Researcher: A tyrosine on a strand of the target, a Cyanovirin-N domain-containing protein, lies at the heart of this nanobody's site.

The target: MHFQTLLPAAVLLLATTVQGAHITWKRHSTNTCNDSGGQWHQATPGQCNALSETDRAIEIYVDDRNCNFVAYANQGCTGAVQHKYHGRGCHDMRSNDWSLRMEC

The starting nanobody: QVQLQESGGGLEQPGGSLRLSCATSGVPFSLLNPGWYRQAPGKQRELVATFEDAENIRYADFVEGRFTISRDNAKNTVYLQMNGLRPEDTAVYYCHALLLDLATLRVYEYWGQGTQVTVSS

Backbone model:
């Protein structure tokens, strides 16, 4: 599979090399991601995403191995880095996470 | 355009069985990751079982081996076999499917209208 009109293929890493980093994700109110969760979002690099006291986990459906979803102790992606999430699946947020930002 | 239609709900006694079906249309079935959720009155909608890809299935812990998700690709249908029914299984059961758009990497989420399962107490 090859998109010749958009950019040169690198081995691509395929559709993911067509456009930089992609994390497709949602918030969950359980630590097992067994609730239906919020809406699916496509992350924007550098954009800060707020969390609330009811957010117990995040689920990642599409991930990018060159990036992390970095959790912060305060809103606005400030304060201590609590954890770096990557990889498809349910991620129990055991730390006191109040915001997330995709960082590559 | 993607449509999900459930059937097979009804009234059953504790320990009984039901089989739910969800017919899909509007997109090739092989592109969907289908599953089942349920919602009891006053509670959040919760996962029952889902295909995470063609070969991997996730069950909620409360299933405890009593329910089995399966699919028939020739009929574009996903099933939930429910055995050992308990009163706490009483809920509306929703067919669910995810579709990944490979061009944009967006995920589209589809829900059926639901089918009522009632297990007498």
């Amino acid at each position: 599979m090859h998109f010749q009109t958009l950019l040169p293929a690198a081995v691509l890493l395929l559709a993911t090399t067509v456009q930089g980093a992609h994390i497709t994700w949602k918030r969950h109110s359980t630590n097992t991601c067994n609730d239906s969760g919020g809406q699916w979002h496509q992350a924007t690099p550098g954009q800060c995403n707020a969390l609330s006291e009811t957010d117990r986990a995040i689920e990642i459906y599409v991930d990018d191995r060159n990036c992390n979803f970095v959790a912060y102790a305060n809103q606005g992606c400030t304060g201590a880095v609590q954890h770096k999430y990557h990889g498809r699946g349910c991620h129990d947020m055991r730390s006191n996470d109040w915001s997330l930002r995709m960082e590559c | 355009q993607v449509q999900l239609q459930e059937s097979g709900g009804g009234l059953e006694q504790p320990g009984g069985s039901l089989r739910l079906s969800c017919a899909t249309s509007g997109v090739p079935f092989s592109l969907l990751n289908p599953g089942w959720y349920r919602q009891a009155p006053g509670k959040q909608r919760e996962l029952v079982a889902t295909f995470e890809d063609a070969e991997n299935i996730r069950y909620a812990d409360f299933v405890e081996g009593r329910f089995t998700i399966s699919r028939d690709n020739a009929k574009n249908t996903v099933y939930l076999q429910m055995n050992g029914l308990r009163p706490e299984d009483t809920a509306v059961y929703y067919c669910h499917a995810l579709l990944l758009d490979l061009a944009t990497l967006r995920v589209y989420e589809y829900w059926g209208q639901g089918t009522q399962v009632t297990v007498s107490s």

Modeller: Every structure and binding outcome here is computed, not measured. Numbering is sequential along each chain, with no antibody scheme.

Researcher: Is binding worse or better with the binder's leucine 102 to phenylalanine and valine 107 to alanine? In CDR3, Leu102 grazes target Ala15, while Val107 rests against target Thr24, Trp40 and Tyr61.

Modeller: Predicted far worse, with no reliable pose. Alanine may underfill that hydrophobic patch.

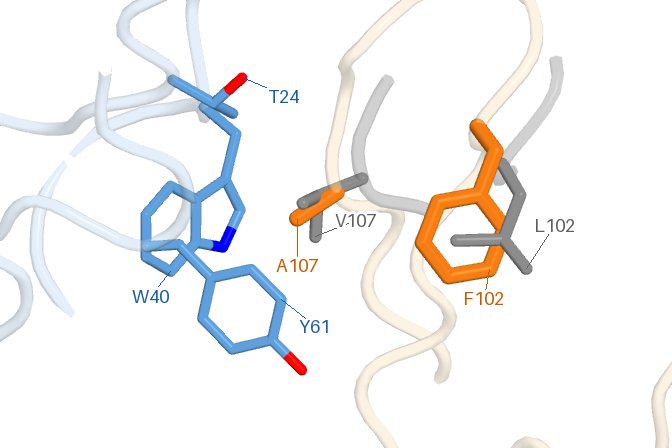
Valine 107 to alanine and leucine 102 to phenylalanine, overlaid on the earlier pose (old side chains gray, new orange), with target Thr24, Trp40 and Tyr61 in blue. These views use one predicted model apiece and draw its polar contacts as dashes; the text follows the consensus of the predictions, so the two can differ.

Researcher: Is leucine 98 to alanine with glutamate 109 to valine an improvement? These CDR3 residues both touch target Trp40; Leu98 also meets target Tyr61, and Glu109 salt-bridges target Lys26.

Modeller: No, a large predicted step backward, without a settled pose. Losing bulk and charge could both matter.

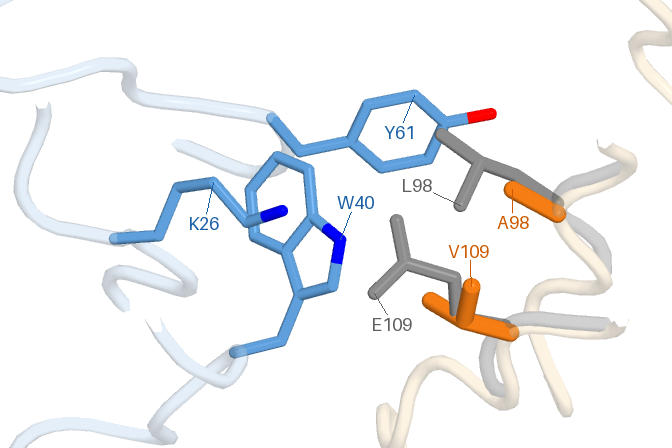
Glutamate 109 to valine and leucine 98 to alanine, overlaid near target Lys26, Trp40 and Tyr61.

Researcher: How does binding shift with asparagine 33 and leucine 105 both to phenylalanine? CDR1's Asn33 hydrogen-bonds target Tyr61; CDR3's Leu105 contacts target His22 and has a backbone hydrogen bond with Thr24.

Modeller: It doesn't appreciably, by prediction, so the start remains the current lead. Phe33 and binder Leu100 lean on target Tyr61, and Phe105 adds target Val62. Packing may offset the lost hydrogen bond.

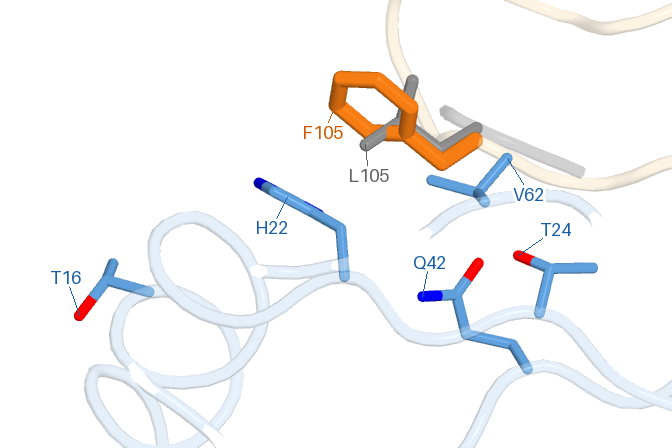
Leucine 105 to phenylalanine, beside target His22, Thr24 and Val62.

Researcher: Worse or better with arginine 58 to glutamate and valine 107 to isoleucine? CDR2's Arg58 hydrogen-bonds target Asn34 and salt-bridges Glu59; Val107 covers the target's aromatic pair, Trp40 and Tyr61.

Modeller: Far worse as modelled, with uncertain placement. Target Glu59 may repel the glutamate, or isoleucine may crowd the patch.

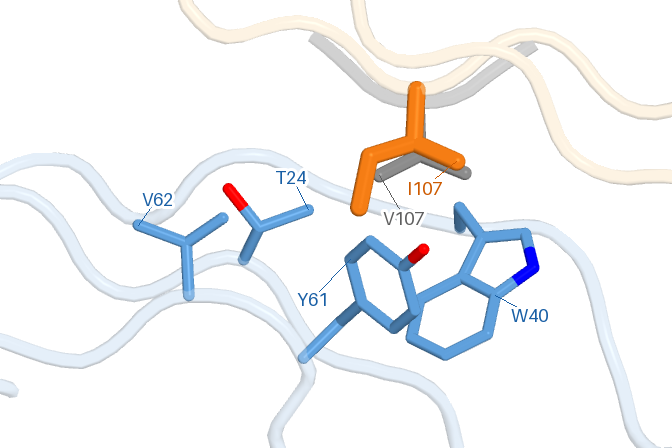
Valine 107 to isoleucine, overlaid near target Thr24, Trp40 and Tyr61.

Researcher: Does alanine 103 to valine with threonine 104 to isoleucine improve CDR3? Ala103 has no stable partner; Thr104 makes a backbone hydrogen bond with target Gln42.

Modeller: No, a predicted step backward. No dependable pose emerges, and the contacts don't explain why.

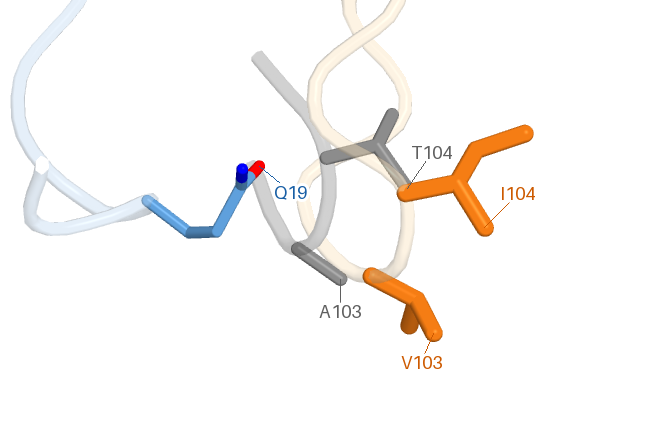
Threonine 104 to isoleucine and alanine 103 to valine, with target Gln19.

Researcher: What shift follows asparagine 33 to isoleucine and leucine 105 to lysine, at the contacts with target Tyr61 and His22?

Modeller: Predicted binding shifts downward, and the pose is unresolved. Phenylalanines are tolerated here, so isoleucine's branching or lysine's charge may fit poorly.

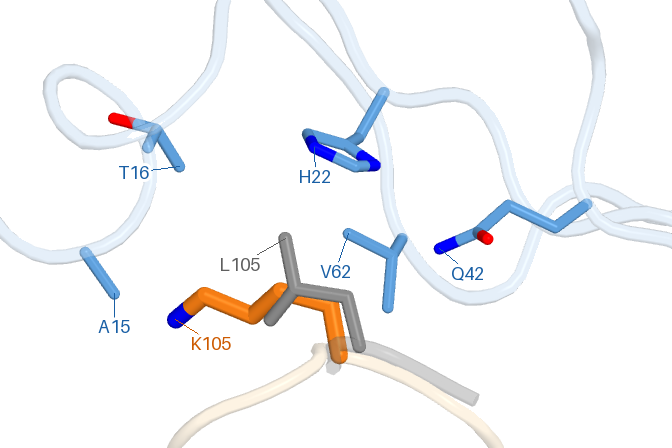
Leucine 105 to lysine, overlaid near target His22 and Val62.

Researcher: Is binding worse or better with aspartate 53 to tryptophan and arginine 106 to alanine? CDR2's Asp53 has no lasting contact; CDR3's Arg106 brushes target Gln42.

Modeller: Predicted better, making this the current lead. Trp53 lies against target Tyr61 and Arg88, although binder Glu52 loses its backbone hydrogen bond with Arg88. Ala106 still brushes Gln42. The broad indole suits both an aromatic ring and arginine's flat face, a plausible but unisolated source of the gain.

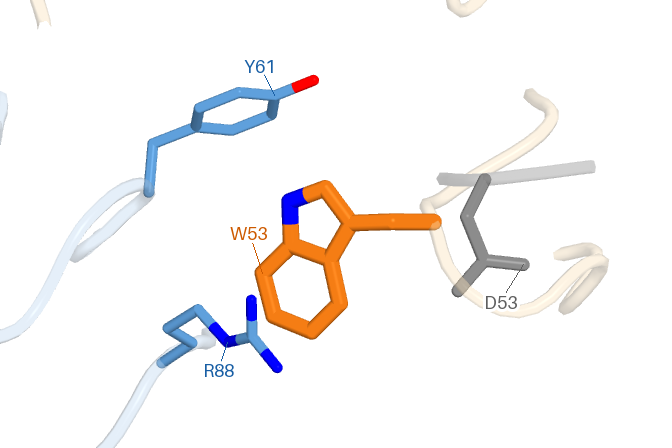
Aspartate 53 to tryptophan, beside target Tyr61 and Arg88.

Researcher: Does threonine 104 to alanine with glutamate 109 to leucine improve on that? The old residues bond with target Gln42 and Lys26, respectively.

Modeller: No, a large predicted setback, lacking a trustworthy pose. Leucine cannot pair with lysine's charge, which probably contributes.

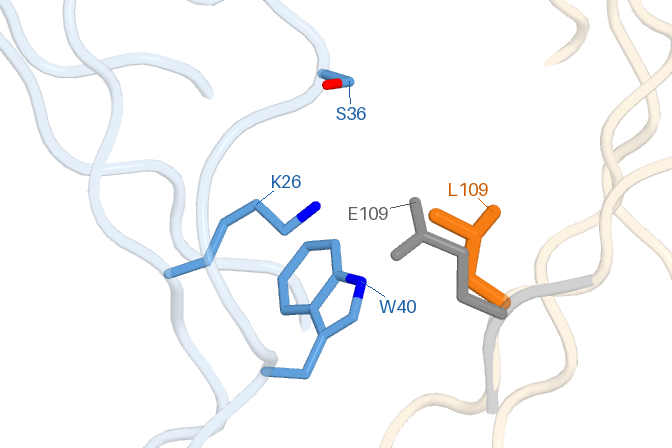
Glutamate 109 to leucine, overlaid near target Lys26 and Trp40.

Researcher: How does binding move with leucine 105 to asparagine and glutamate 109 to tryptophan? Leu105 now touches target His22 and Val62; Glu109 meets target Lys26 and Trp40.

Modeller: Sharply downward in the prediction, with no clear placement. Asparagine probably weakens nonpolar packing, while tryptophan forfeits the salt bridge.

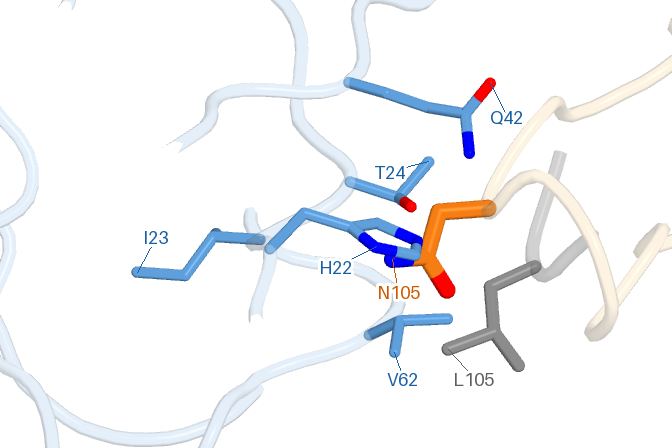
Leucine 105 to asparagine, overlaid near target His22, Thr24 and Val62.

Researcher: Worse or better with tryptophan 53 to aspartate and alanine 106 to proline? Trp53 covers target Tyr61 and Arg88; Ala106 skims target Gln42.

Modeller: Predicted far worse, and the pose is uncertain. The starting design docks with Asp53, so proline may be distorting CDR3 on top of the lost packing.

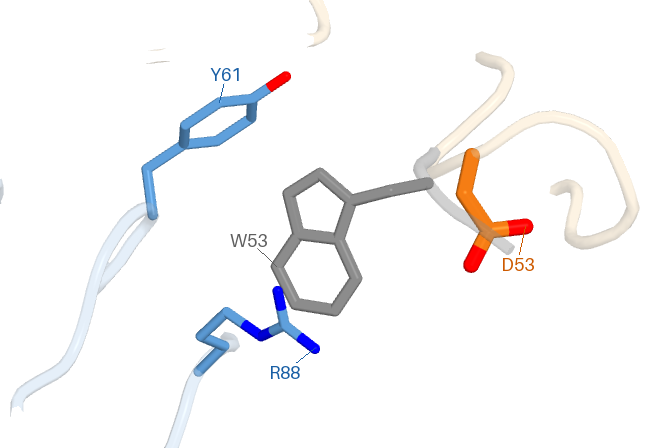
Tryptophan 53 to aspartate, overlaid near target Tyr61 and Arg88.

Researcher: At those same contacts, is taking tryptophan 53 and alanine 106 both to glycine an improvement?

Modeller: No, a computed step backward. Gly53 holds no steady contact, Gly106 skims target Gln42, and binder Leu100 gains target Tyr61, apparently too little to replace the indole.

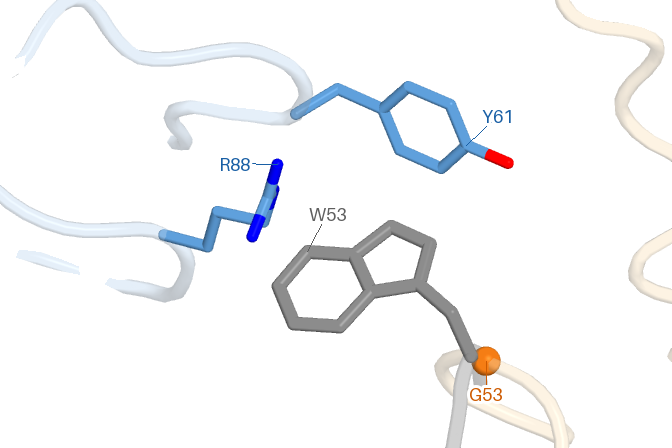
Tryptophan 53 to glycine, with target Tyr61 and Arg88.

Researcher: How does binding shift with leucine 102 to glutamate and glutamate 109 to aspartate? Leu102 has no regular partner; Glu109 engages target Lys26 and Trp40.

Modeller: Upward, by prediction, and both replacements join the current lead. Asp109 keeps the salt bridge and hydrogen-bonds Trp40; Glu102 stays unengaged, and binder Leu100 loses its packing against target Val62. The shorter acid may sit better, though Glu102 could contribute.

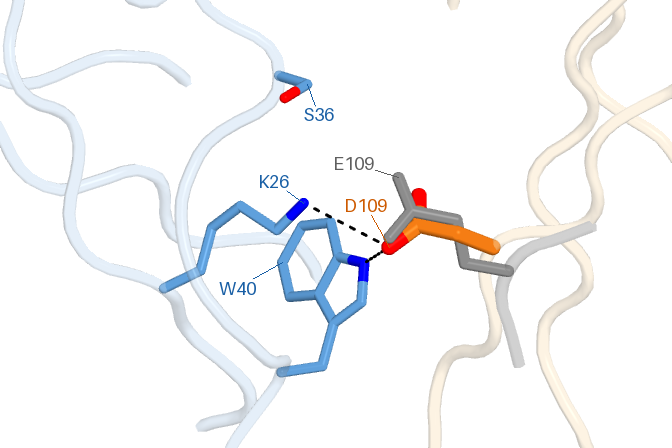
Glutamate 109 to aspartate, beside target Lys26, Ser36 and Trp40.

Researcher: Worse or better with leucine 98 to glycine and threonine 104 to isoleucine? Leu98 meets the target's aromatic pair; Thr104 bonds with target Gln42.

Modeller: Far worse as computed, with no convincing pose. Glycine probably leaves a gap and loosens the loop.

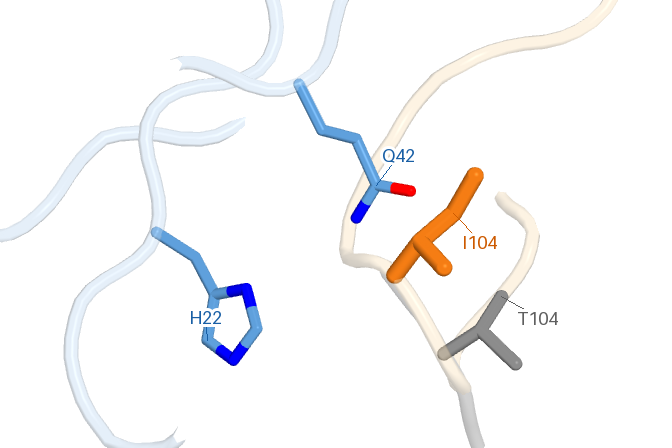
Threonine 104 to isoleucine, overlaid near target His22 and Gln42.

Researcher: Is arginine 58 to leucine with leucine 98 to arginine an improvement? Arg58 now hydrogen-bonds target Asn34 and the Thr32 backbone; Leu98 touches target Trp40 and Tyr61.

Modeller: No, a major predicted loss, with placement in doubt. Leucine's side chain cannot hydrogen-bond, and arginine may bury an unpaired charge.

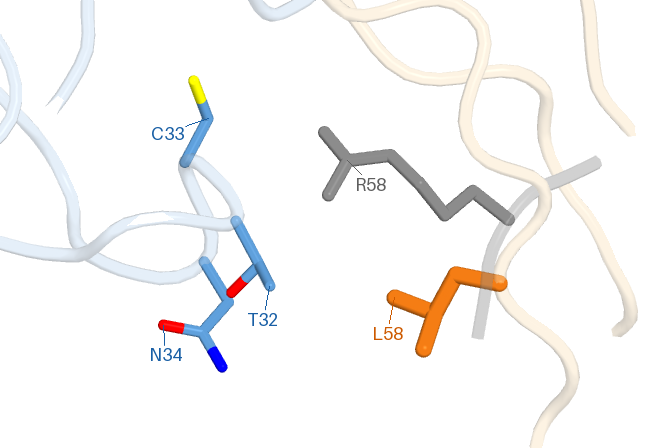
Arginine 58 to leucine, with target Thr32, Cys33 and Asn34.

Researcher: Does binding shift with asparagine 33 and threonine 104 both to serine? They hydrogen-bond target Tyr61 and Gln42, respectively.

Modeller: No real shift is predicted, so the current lead stays. Both bonds survive, presumably because serine offers a hydroxyl at 33 and the bond at 104 involves backbone.

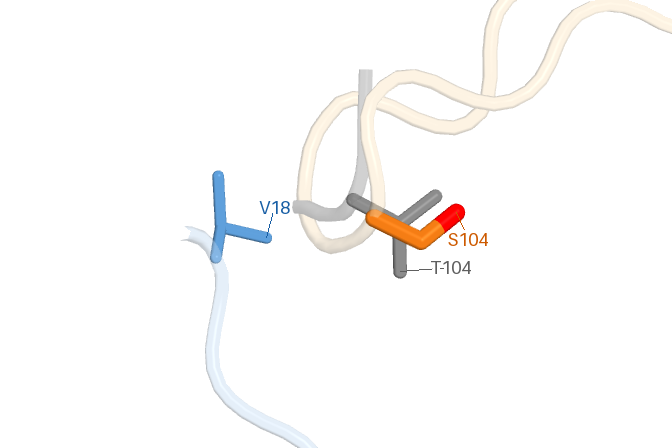
Threonine 104 to serine, with target Val18.

Researcher: Worse or better with alanine 106 to leucine and valine 107 to proline? Ala106 grazes target Gln42; Val107 contacts target Thr24, Trp40 and Tyr61.

Modeller: Predicted far worse. Yet Pro107 keeps those partners and Leu106 reaches target Trp40 and His41, so the contacts don't explain it. Backbone strain is one possibility.

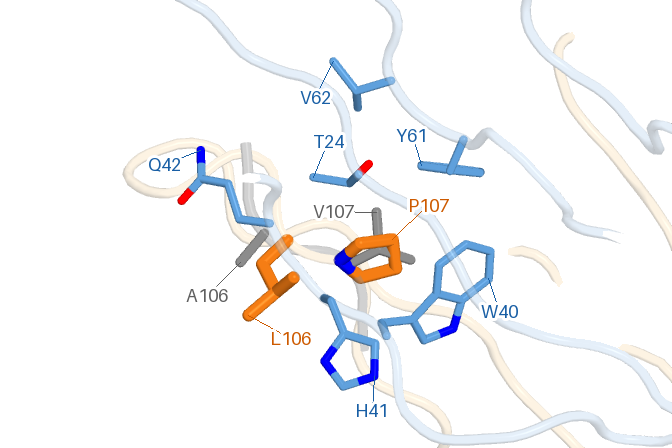
Valine 107 to proline and alanine 106 to leucine, beside target Thr24, Trp40, His41 and Tyr61.

Researcher: Does leucine 100 to arginine with valine 107 to glutamate improve things? CDR3's Leu100 only skims target Tyr61 and Val62; Val107 sits on the target's aromatic pair.

Modeller: No, a large modelled decline, without a reliable pose. A carboxylate is probably costly to bury there.

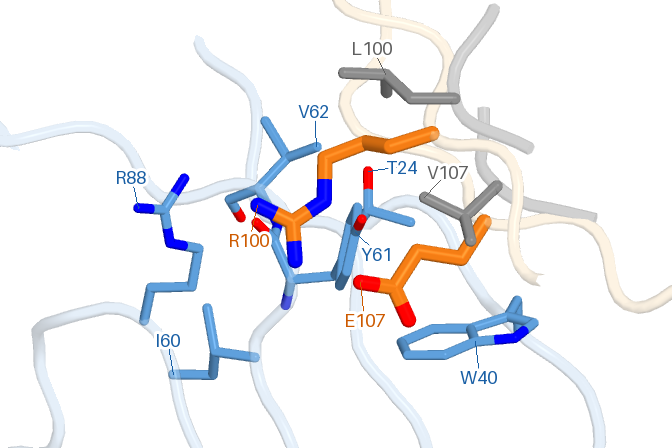
Valine 107 to glutamate and leucine 100 to arginine, overlaid near target Trp40, Tyr61 and Val62.

Researcher: How does binding shift with asparagine 33 to aspartate and leucine 98 to isoleucine? Asn33 hydrogen-bonds target Tyr61; Leu98 touches that ring and target Trp40.

Modeller: Predicted binding shifts upward, and both carry forward. Asp33 keeps the bond, while Ile98 retains only Tyr61. Binder Trp53 gains a hydrogen bond to Tyr61's backbone and binder Asp109 settles against Trp40, although binder Glu52 nears the like-charged target Glu59. The interface may reseat favorably; neither replacement can be credited alone.

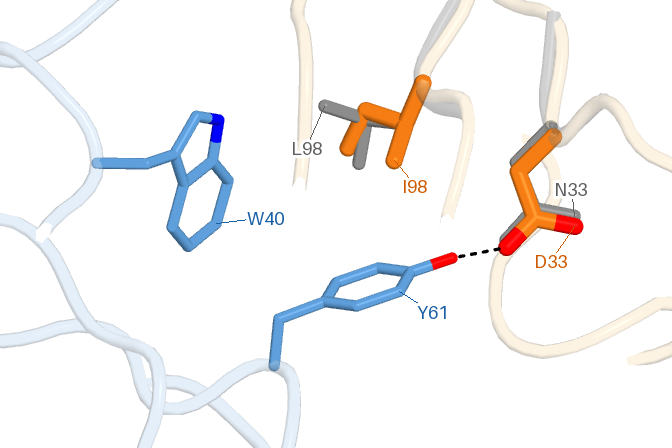
Leucine 98 to isoleucine and asparagine 33 to aspartate, beside target Trp40 and Tyr61.

Researcher: Worse or better with tryptophan 53 to serine and aspartate 109 to glutamate? Trp53 engages target Tyr61 and Arg88; Asp109 engages target Lys26 and Trp40.

Modeller: Predicted far worse. Ser53 hardly reaches Arg88, and Glu109 keeps the salt bridge but loses the Trp40 hydrogen bond. New contacts, including a salt bridge from binder Asp33 to Arg88, apparently cannot compensate.

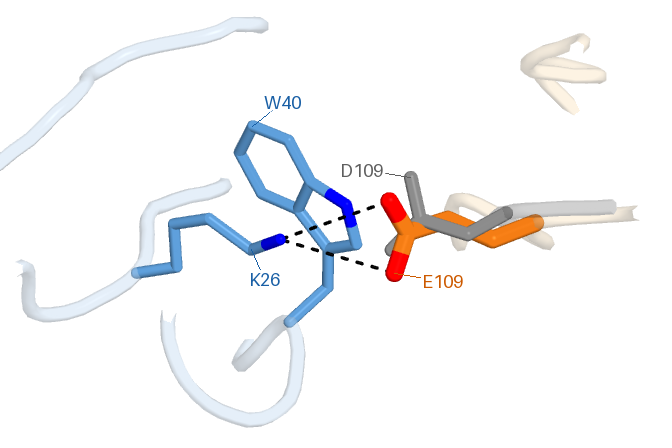
Aspartate 109 to glutamate, beside target Lys26 and Trp40.

Researcher: Which design is best overall?

Modeller: The one carrying Asp33, Trp53, Ile98, Glu102, Ala106 and Asp109. It has a confidently modelled interface and is predicted to bind far better than the start.

Its sequence: QVQLQESGGGLEQPGGSLRLSCATSGVPFSLLDPGWYRQAPGKQRELVATFEWAENIRYADFVEGRFTISRDNAKNTVYLQMNGLRPEDTAVYYCHAILLDEATLAVYDYWGQGTQVTVSS

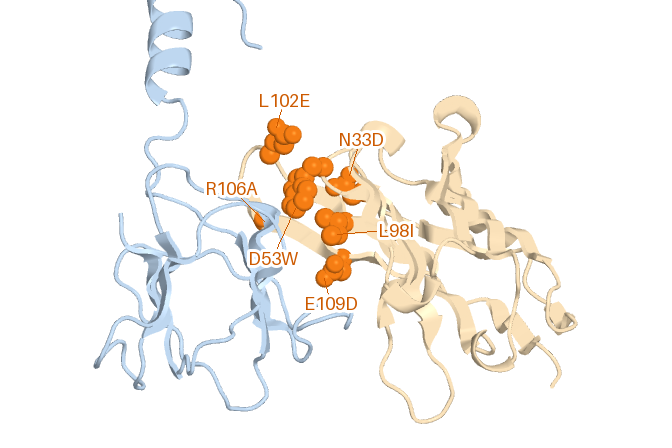
The final complex, target pale blue and binder pale orange, with side chains that differ from the start as orange spheres.

Researcher: What does this target want from a binder?

Modeller: The predictions favor surrounding target Tyr61 with tryptophan at binder position 53, valine at 107, isoleucine or leucine at 98, and a small hydrogen-bonding residue at 33, where phenylalanine also passes. They favor an acid at 109, preferably aspartate, for target Lys26 and Trp40; a large hydrophobe at 105 for target His22 and Val62; and arginine at 58 for target Asn34. Framework Tyr37, Leu47 and Trp111 contact target Asn34 or Ser36 but are untested.

They disfavor shrinking or charging 98 and 107, removing the acid at 109 or the indole at 53, polar residues at 105, isoleucine at 104 or 107, and proline at 106 or 107. Because the replacements come in pairs, each single-position preference remains an inference.